Changing a minibinder against a phage tail protein

The target is a phage tail protein, or possibly one domain of it: MAFSHYLNIDGVEMPLPASYDLSLSDVEADSSGETEAGTTQRDIVRSGVAEISVAFQVSPAWLKTLSAMRSLPRLSVDFFNTETMVRENREMYMDGFKVSLAHDTSKKGLWKVSFTLKEY

The starting minibinder is: SSYIFYSLDELRRILERVEPRLADAIVRELRRYGIEFNGRPHMLPVNGDDMIQLVDPDGNVILIVIDVDDDEATLILWLPGREPVDVTVPI

Predicted complex (target, then binder):
């Protein structure tokens, strides 16, 4: 089974990542806290908000493709959600885009690219 | 049934369907450098990029990049823990 088929951004199937980290968190309302009875109350307004951190080892042409995604304000991301064990689609933005030259080559190098996708 | 593909002959057959001009050259360079891998190669041509990924037995990604000109191709291999291979062959 190939997990590389679980990440797709704006219809583009992504390469196998060198690392793939999914974080799921809940968002609480400002009304969360102590009740009048002195107990703790959590008012969850969003459940399972996704954040995906990835790193890739890529060709120059793939670097160009990934770099173009950085400038887009909103991405449609298909990913494998470990909470549900199925693929889901979320609208996300890209943050923390980092590029490093790993090796020089006769054809414009080999590159490491990392970024985080954050759910709207 | 599932297979772990350790054979360069299996890779060559797959590559002949996708990159027929280069299949023998790719396999020759992988054999020359003693490359081992598990499972099926990942063929990810996006926007005309010929990028192929293999996974070695330790789970590391091996990257094959192909740059084709009129009468030659440059094969660039990113091998775990070693210097990249950068070779040009006639086609």
């Amino acid at each position: 089974m190939a997990f590389s088929h679980y990440l797709n951004i704006d219809g583009v199937e992504m390469p196998l990542p060198a690392s793939y980290d999914l974080s799921l968190s809940d968002v609480e309302a400002d009304s969360s806290g102590e009740t009048e009875a002195g107990t703790t109350q959590r008012d969850i307004v969003r459940s399972g908000v996704a954040e995906i951190s990835v790193a890739f080892q890529v060709s120059p042409a793939w670097l160009k493709t990934l770099s173009a995604m950085r400038s887009l304000p909103r991405l449609s991301v298909d990913f494998f959600n470990t909470e549900t064990m199925v693929r889901e689609n979320r609208e996300m933005y890209m943050d923390g885009f980092k590029v490093s030259l790993a090796h020089d080559t006769s054809k414009k190098g080999l590159w490491k690219v990392s970024f985080t996708l954050k759910e709207y | 049934s599932s297979y772990i593909f350790y054979s360069l002959d299996e890779l060559r057959r797959i590559l002949e369907r996708v990159e027929p001009r280069l299949a023998d050259a790719i396999v020759r360079e992988l054999r020359r450098y003693g490359i081992e891998f598990n499972g099926r190669p990942h063929m990810l041509p996006v926007n005309g990029d010929d990028m192929i990924q293999l996974v070695d037995p330790d789970g590391n990604v091996i990257l094959i990049v192909i740059d084709v000109d009129d009468d030659e191709a440059t094969l660039i291999l990113w091998l775990p823990g070693r210097e990249p291979v950068d070779v040009t062959v006639p086609i």

Every structure and binding outcome here comes from prediction, and nothing has been measured.

What does N47Q+D49E+T74I do to the starting design? In a binder loop, Asn47 hydrogen-bonds to target Thr65 and Asp49 touches target Ala61, while Thr74 on the third strand meets target Lys107.

Result: Predicted affinity falls, so the starting design is kept. The binder repositions, and Ile74 adds target Thr105, but Gln47 trades its hydrogen bond for contact with target Pro15 and Glu49 loses touch. The loss of loop contacts may outweigh the extra nonpolar surface.

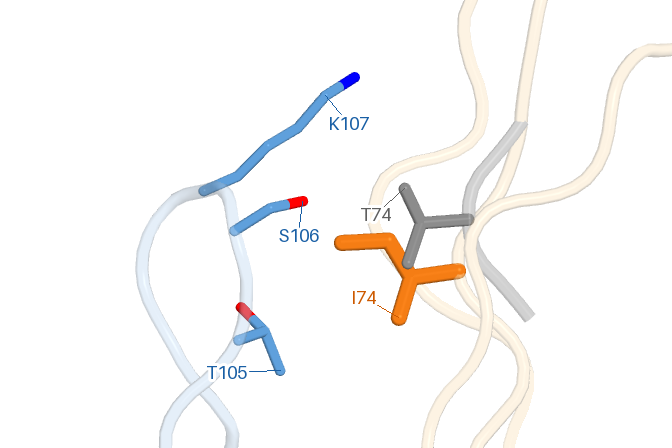
T74I near target Thr105, Ser106 and Lys107, with the old binder laid onto the new pose; old side chains are gray, new ones orange and target residues blue. These views use one predicted model apiece and draw its polar contacts as dashes; the discussion ignores those that don't recur across predictions.

How does R82L+D86E fare? The binder's loop residue Arg82 grazes target His103, and Asp86 on the fourth strand hydrogen-bonds to target Ser106, including its backbone.

Result: A predicted gain makes this variant the current lead. Glu86 keeps those bonds and also reaches target Thr105, while Leu82 makes no lasting contact. Glutamate's extra length may suit this target loop, though the two changes cannot be credited separately.

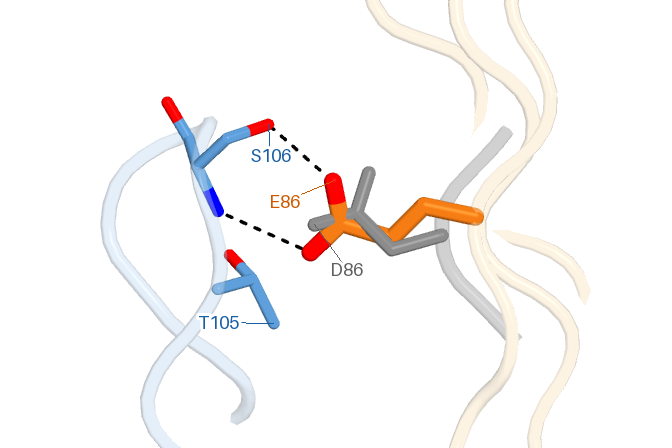
D86E beside target Thr105 and Ser106.

What follows from N47E+D49E+D67H? In the current lead, Asn47 brushes target His5, Met14 and Pro15, Asp49 has no stable partner, and Asp67 on the second strand forms a salt bridge with target Lys107.

Result: The variant is predicted to bind more weakly. Glu49 hydrogen-bonds to target Ser59 as binder Asp50 stops doing so, and Glu47 is out of contact. His67 still touches the lysine but, being mostly uncharged, loses the salt bridge. Binder Asp69 forms one instead, apparently without making up the loss.

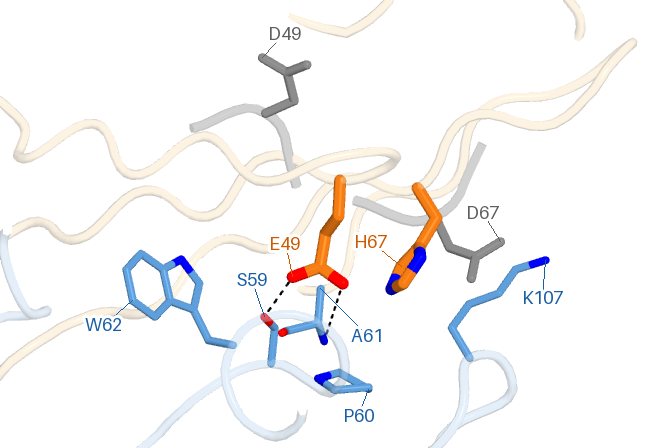
D49E and D67H with target Ser59, Pro60, Ala61, Trp62 and Lys107, the old binder laid onto the new pose.

Where does S1G+W78F+E86D leave the binder? Its Ser1 makes a backbone hydrogen bond to target His5, Trp78 on the third strand lies against target Gln57, Ala102, His103 and Leu110, and Glu86 engages target Thr105 and Ser106.

Result: The combination is predicted to be neutral, and the current lead stands. Gly1 keeps the backbone bond, which needs no side chain. Phe78 covers target His103, Thr105 and Leu110, suggesting that a smaller aromatic ring can serve here. Asp86 retains a hydrogen bond to target Ser106 but loses the one to its backbone, and binder Asp67 loses its salt bridge.

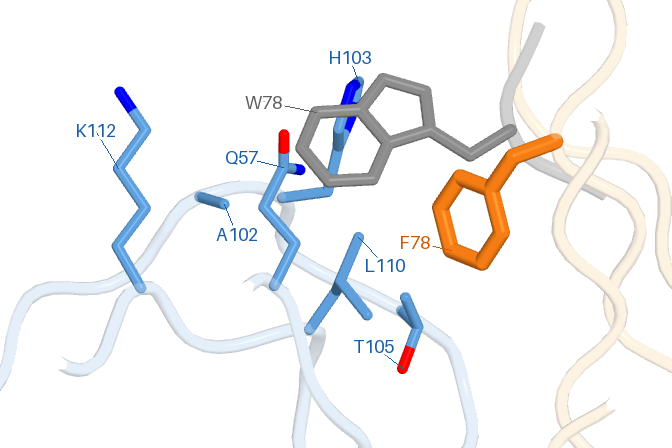
W78F among target Gln57, Ala102, His103, Thr105, Leu110 and Lys112.

And the pairing D67H+W78F? It replaces the binder aspartate paired with target Lys107 and the tryptophan lying over target His103 and Leu110.

Result: This is expected to reduce affinity. The binder shifts, Phe78 makes the same contacts as in the previous variant, and Asp69 again takes over the salt bridge. Since phenylalanine was tolerated there and both His67 variants lose ground, the histidine is the likelier cause.

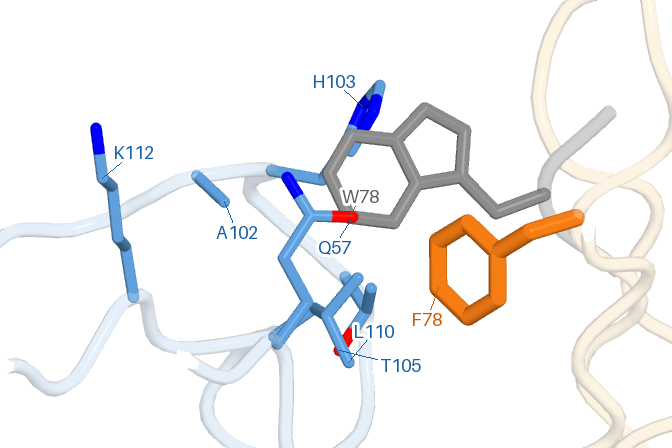
W78F with target Gln57, Ala102, His103, Thr105, Leu110 and Lys112.

What about W78T+E86N? The binder's Trp78 spans the target strands around His103 and Leu110, and its Glu86 bonds to target Ser106.

Result: Predicted affinity falls sharply. Thr78 only skims target Leu110, Asn86 bonds to target His103 instead, and the displaced binder loses several contacts with target Lys107. Threonine is probably too small to replace a ring, although the change at 86 may share the blame.

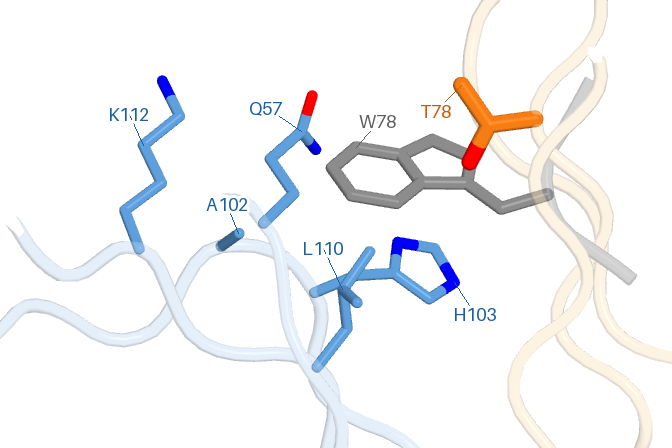
W78T near target Gln57, Ala102, His103, Leu110 and Lys112.

How does the binder respond to S2A+E83M+E86M? Its Ser2 has no regular target partner, loop residue Glu83 lightly touches target His103, and Glu86 meets target Thr105 and Ser106.

Result: The predicted loss is large, and the complex cannot be modelled reliably. Methionine cannot reproduce glutamate's hydrogen bonds to target Ser106, which offers a plausible but unconfirmed explanation.

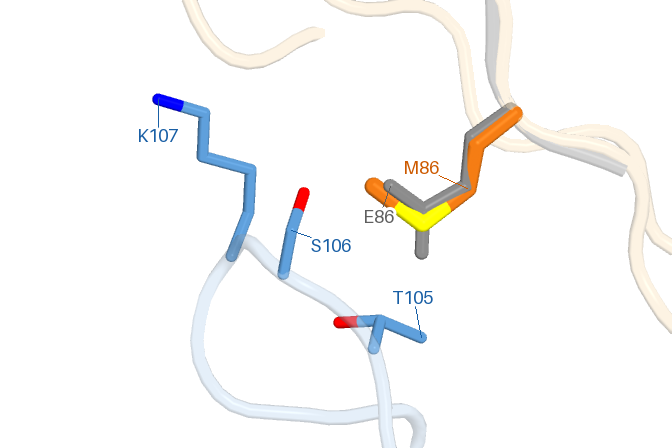
E86M beside target Thr105, Ser106 and Lys107, with the variant laid onto the earlier design's pose.

What happens with Q53L+I76L? On the binder's first strand, Gln53 touches target Leu16 and hydrogen-bonds to its backbone. On the third, Ile76 rests against target Thr105, Lys107 and Leu110.

Result: The pair is predicted to be strongly deleterious, with no dependable binding arrangement. Leucine's side chain cannot make Gln53's hydrogen bond, and it favors strands less than the beta-branched isoleucine. Either difference could matter.

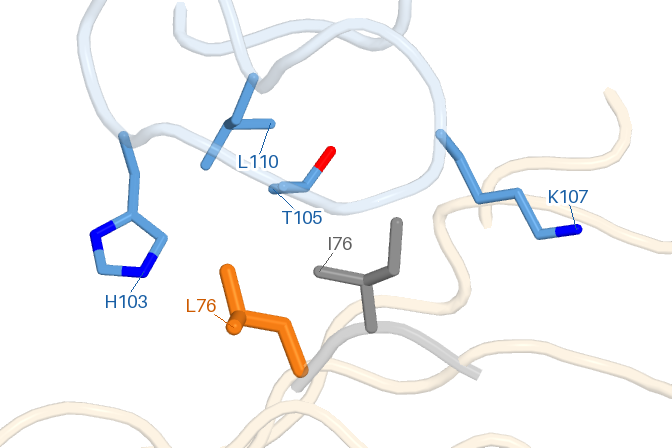
I76L among target His103, Thr105, Lys107 and Leu110.

What is the effect of V55F+D67E? The binder's first-strand Val55 contacts target Leu16, and its Asp67 pairs with target Lys107.

Result: This variant is predicted to bind far more weakly, and its placement on the target is uncertain. Glutamate keeps the charge, but its length may spoil the pairing, or the bulky phenylalanine may crowd the surface near target Leu16.

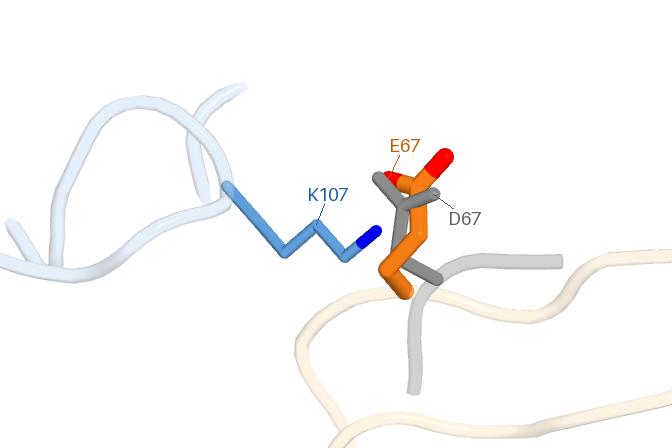
D67E beside target Lys107.

How does D49E+V65I+W78F compare with the current lead? Binder Asp49 makes no consistent contact, second-strand Val65 touches target Ser59 and Leu110, and Trp78 covers target Gln57, Ala102, His103 and Leu110.

Result: Predicted affinity rises, and this variant becomes the current lead. Glu49 grazes target Trp62, Ile65 keeps target Ser59, and Phe78 keeps target His103 and Leu110. The binder settles differently, giving up some contacts with target Thr105 and Leu110 but bringing its Met43 against target Pro15 and Trp62. That nonpolar contact may explain the gain. V65I is the only change not seen before, but it is not tested alone.

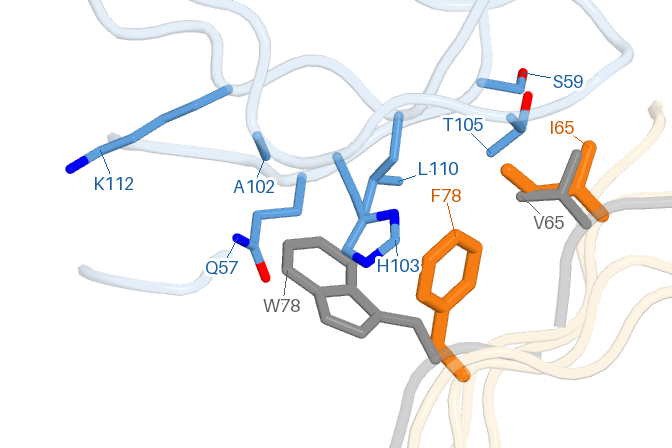
W78F and V65I with target Gln57, Ser59, Ala102, His103, Thr105, Leu110 and Lys112.

What does H42L+L63Y bring? In the current lead, loop residue His42 touches target Leu16, and second-strand Leu63 touches target Leu110.

Result: It brings a predicted loss. Leu42 is out of contact, Tyr63 meets target Gln57 instead, and the binder moves so that its Met43 leaves target Pro15 and Trp62. The larger tyrosine may fit poorly where two leucines previously met.

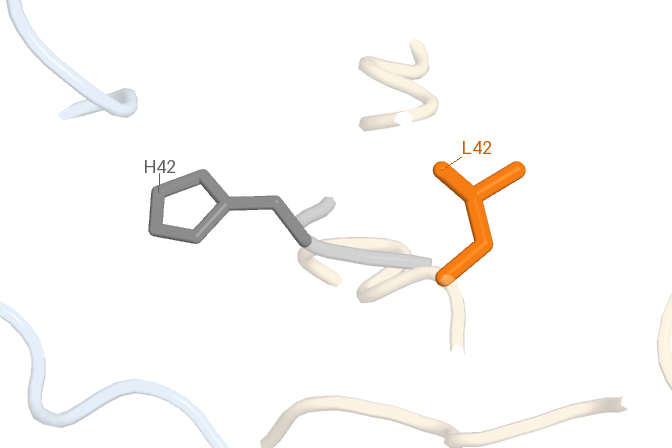
H42L, with the old binder laid onto the new pose and no target residue close enough to draw.

What comes of F5V+I76D? Binder Phe5 has no lasting target contact, whereas Ile76 lies against target Thr105 and Lys107.

Result: Affinity is expected to fall. Val5 makes no contact either, and Asp76 keeps only target Thr105, forming no salt bridge with the nearby lysine. The binder shifts, and its His42 and Met43 lose their partners. Position 76 probably serves better as nonpolar surface than as another charge.

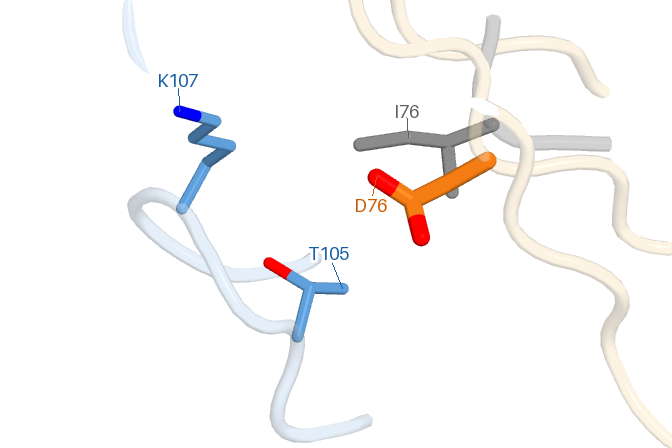
I76D near target Thr105 and Lys107.

How about G34R+V55I+L75I? Binder Gly34, in a loop, and Leu75, on the third strand, do not engage the target, and Val55 now only brushes target Leu16.

Result: Predicted affinity drops steeply. Ile55 makes fuller contact with target Leu16, but binder Leu44 replaces Met43 against target Pro15 and Trp62, and the Asp67 salt bridge disappears. Arg34 and Ile75 stay out of contact. They might disturb the binder's own fold, as the contacts alone hardly explain so large a drop.

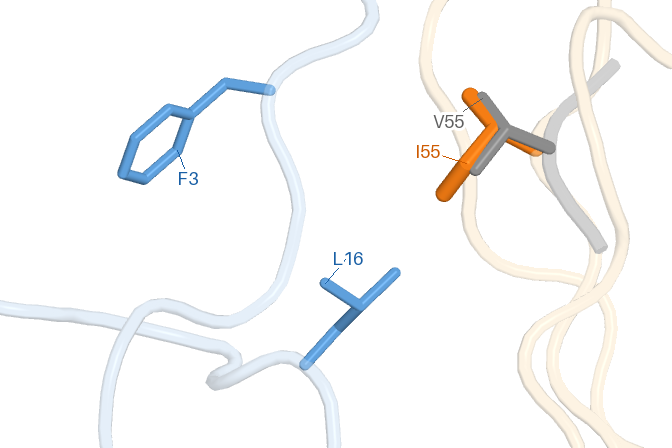
V55I beside target Phe3 and Leu16.

Where does Y3H+D50E+L63A lead? Binder Tyr3 has no stable partner, loop residue Asp50 hydrogen-bonds to target Ser59, and Leu63 meets target Leu110.

Result: These changes are predicted to be deleterious. His3 just reaches target Ala2, while Glu50 and Ala63 both lose contact, and the shifted binder no longer holds target Pro15 and Trp62 with Met43. Glutamate may be too long for the serine bond, and alanine too short to reach the leucine.

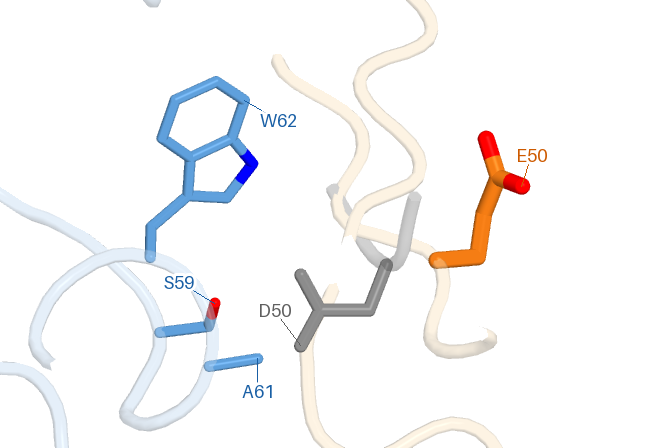
D50E near target Ser59, Ala61 and Trp62.

What does V55I+D58E+E86D do? The binder's Val55 sits at the edge of target Leu16, its loop residue Asp58 has no regular contact, and its Glu86 bonds to target Ser106, backbone included.

Result: Weaker binding is predicted. Ile55 again sits more firmly on target Leu16 and Glu58 finds no partner, while Asp86 loses the bond to the target backbone. That loss may contribute, but E86D also appeared in a neutral variant, and both Ile55 variants fare worse, so the cause stays open.

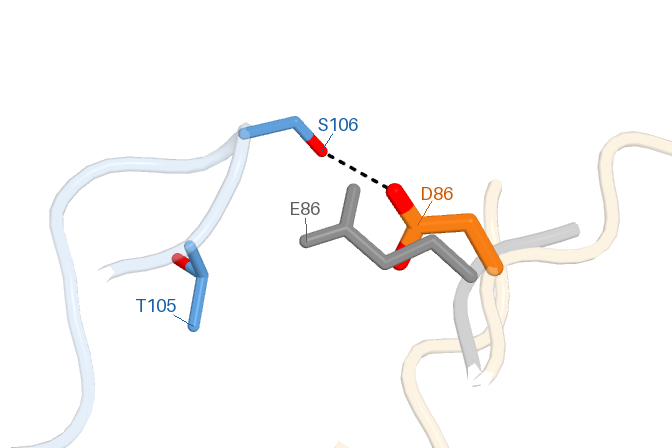
E86D beside target Thr105 and Ser106.

What is the outcome of I4R+L63T? Binder Ile4, in a loop, makes no sustained target contact, and Leu63 rests on target Leu110.

Result: The variant is expected to reduce affinity greatly. Thr63 scarcely reaches the leucine, binder Leu44 again takes the place of Met43, and the Asp67 salt bridge is lost. Every variant replacing Leu63 fares worse, suggesting that its size and nonpolar character matter, though Arg4 could also unsettle the binder without touching the target.

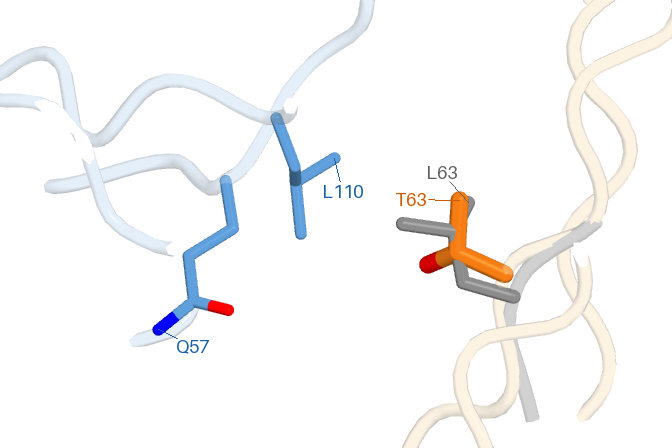
L63T near target Gln57 and Leu110.

The best design overall carries R82L+D86E and D49E+V65I+W78F. It is predicted to bind more tightly than the starting design, with a confidently modelled interface: SSYIFYSLDELRRILERVEPRLADAIVRELRRYGIEFNGRPHMLPVNGEDMIQLVDPDGNVILIIIDVDDDEATLILFLPGLEPVEVTVPI

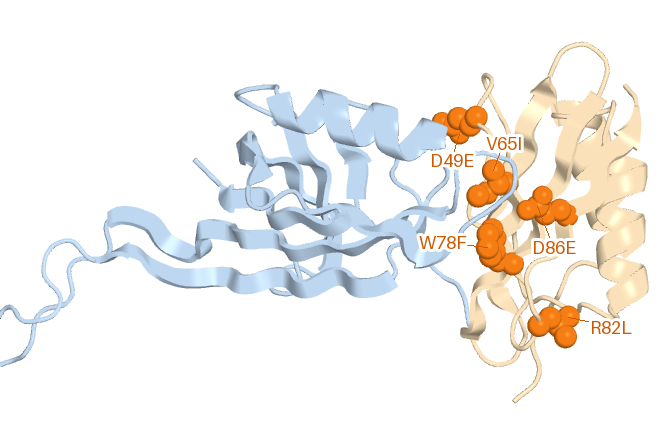
The final complex, with the target pale blue, the binder pale orange and side chains that differ from the start as orange spheres.

For this target, the predictions favor nonpolar cover on two patches, flanked by well-placed polar groups. Binder Met43 and Met51 cover target Pro15 and Trp62, with His42 beside target Leu16 and Ile65 against target Ser59. Around target His103, Thr105 and Leu110, the favored binder residues are an aromatic ring at 78, leucine at 63 and isoleucine at 76. The polar anchors are binder Gln53 to the backbone of target Leu16, Asp50 to target Ser59, Asp67 to target Lys107, and an acid at 86, glutamate in the best design, to target Ser106.

Because the changes come in groups, individual preferences remain inferences. The predictions argue against a small side chain at binder position 78, a charge at 76, replacing Leu63, enlarging Val55, removing the hydrogen-bonding groups at 53 or 86, and substituting Asp50 or Asp67, even with glutamate.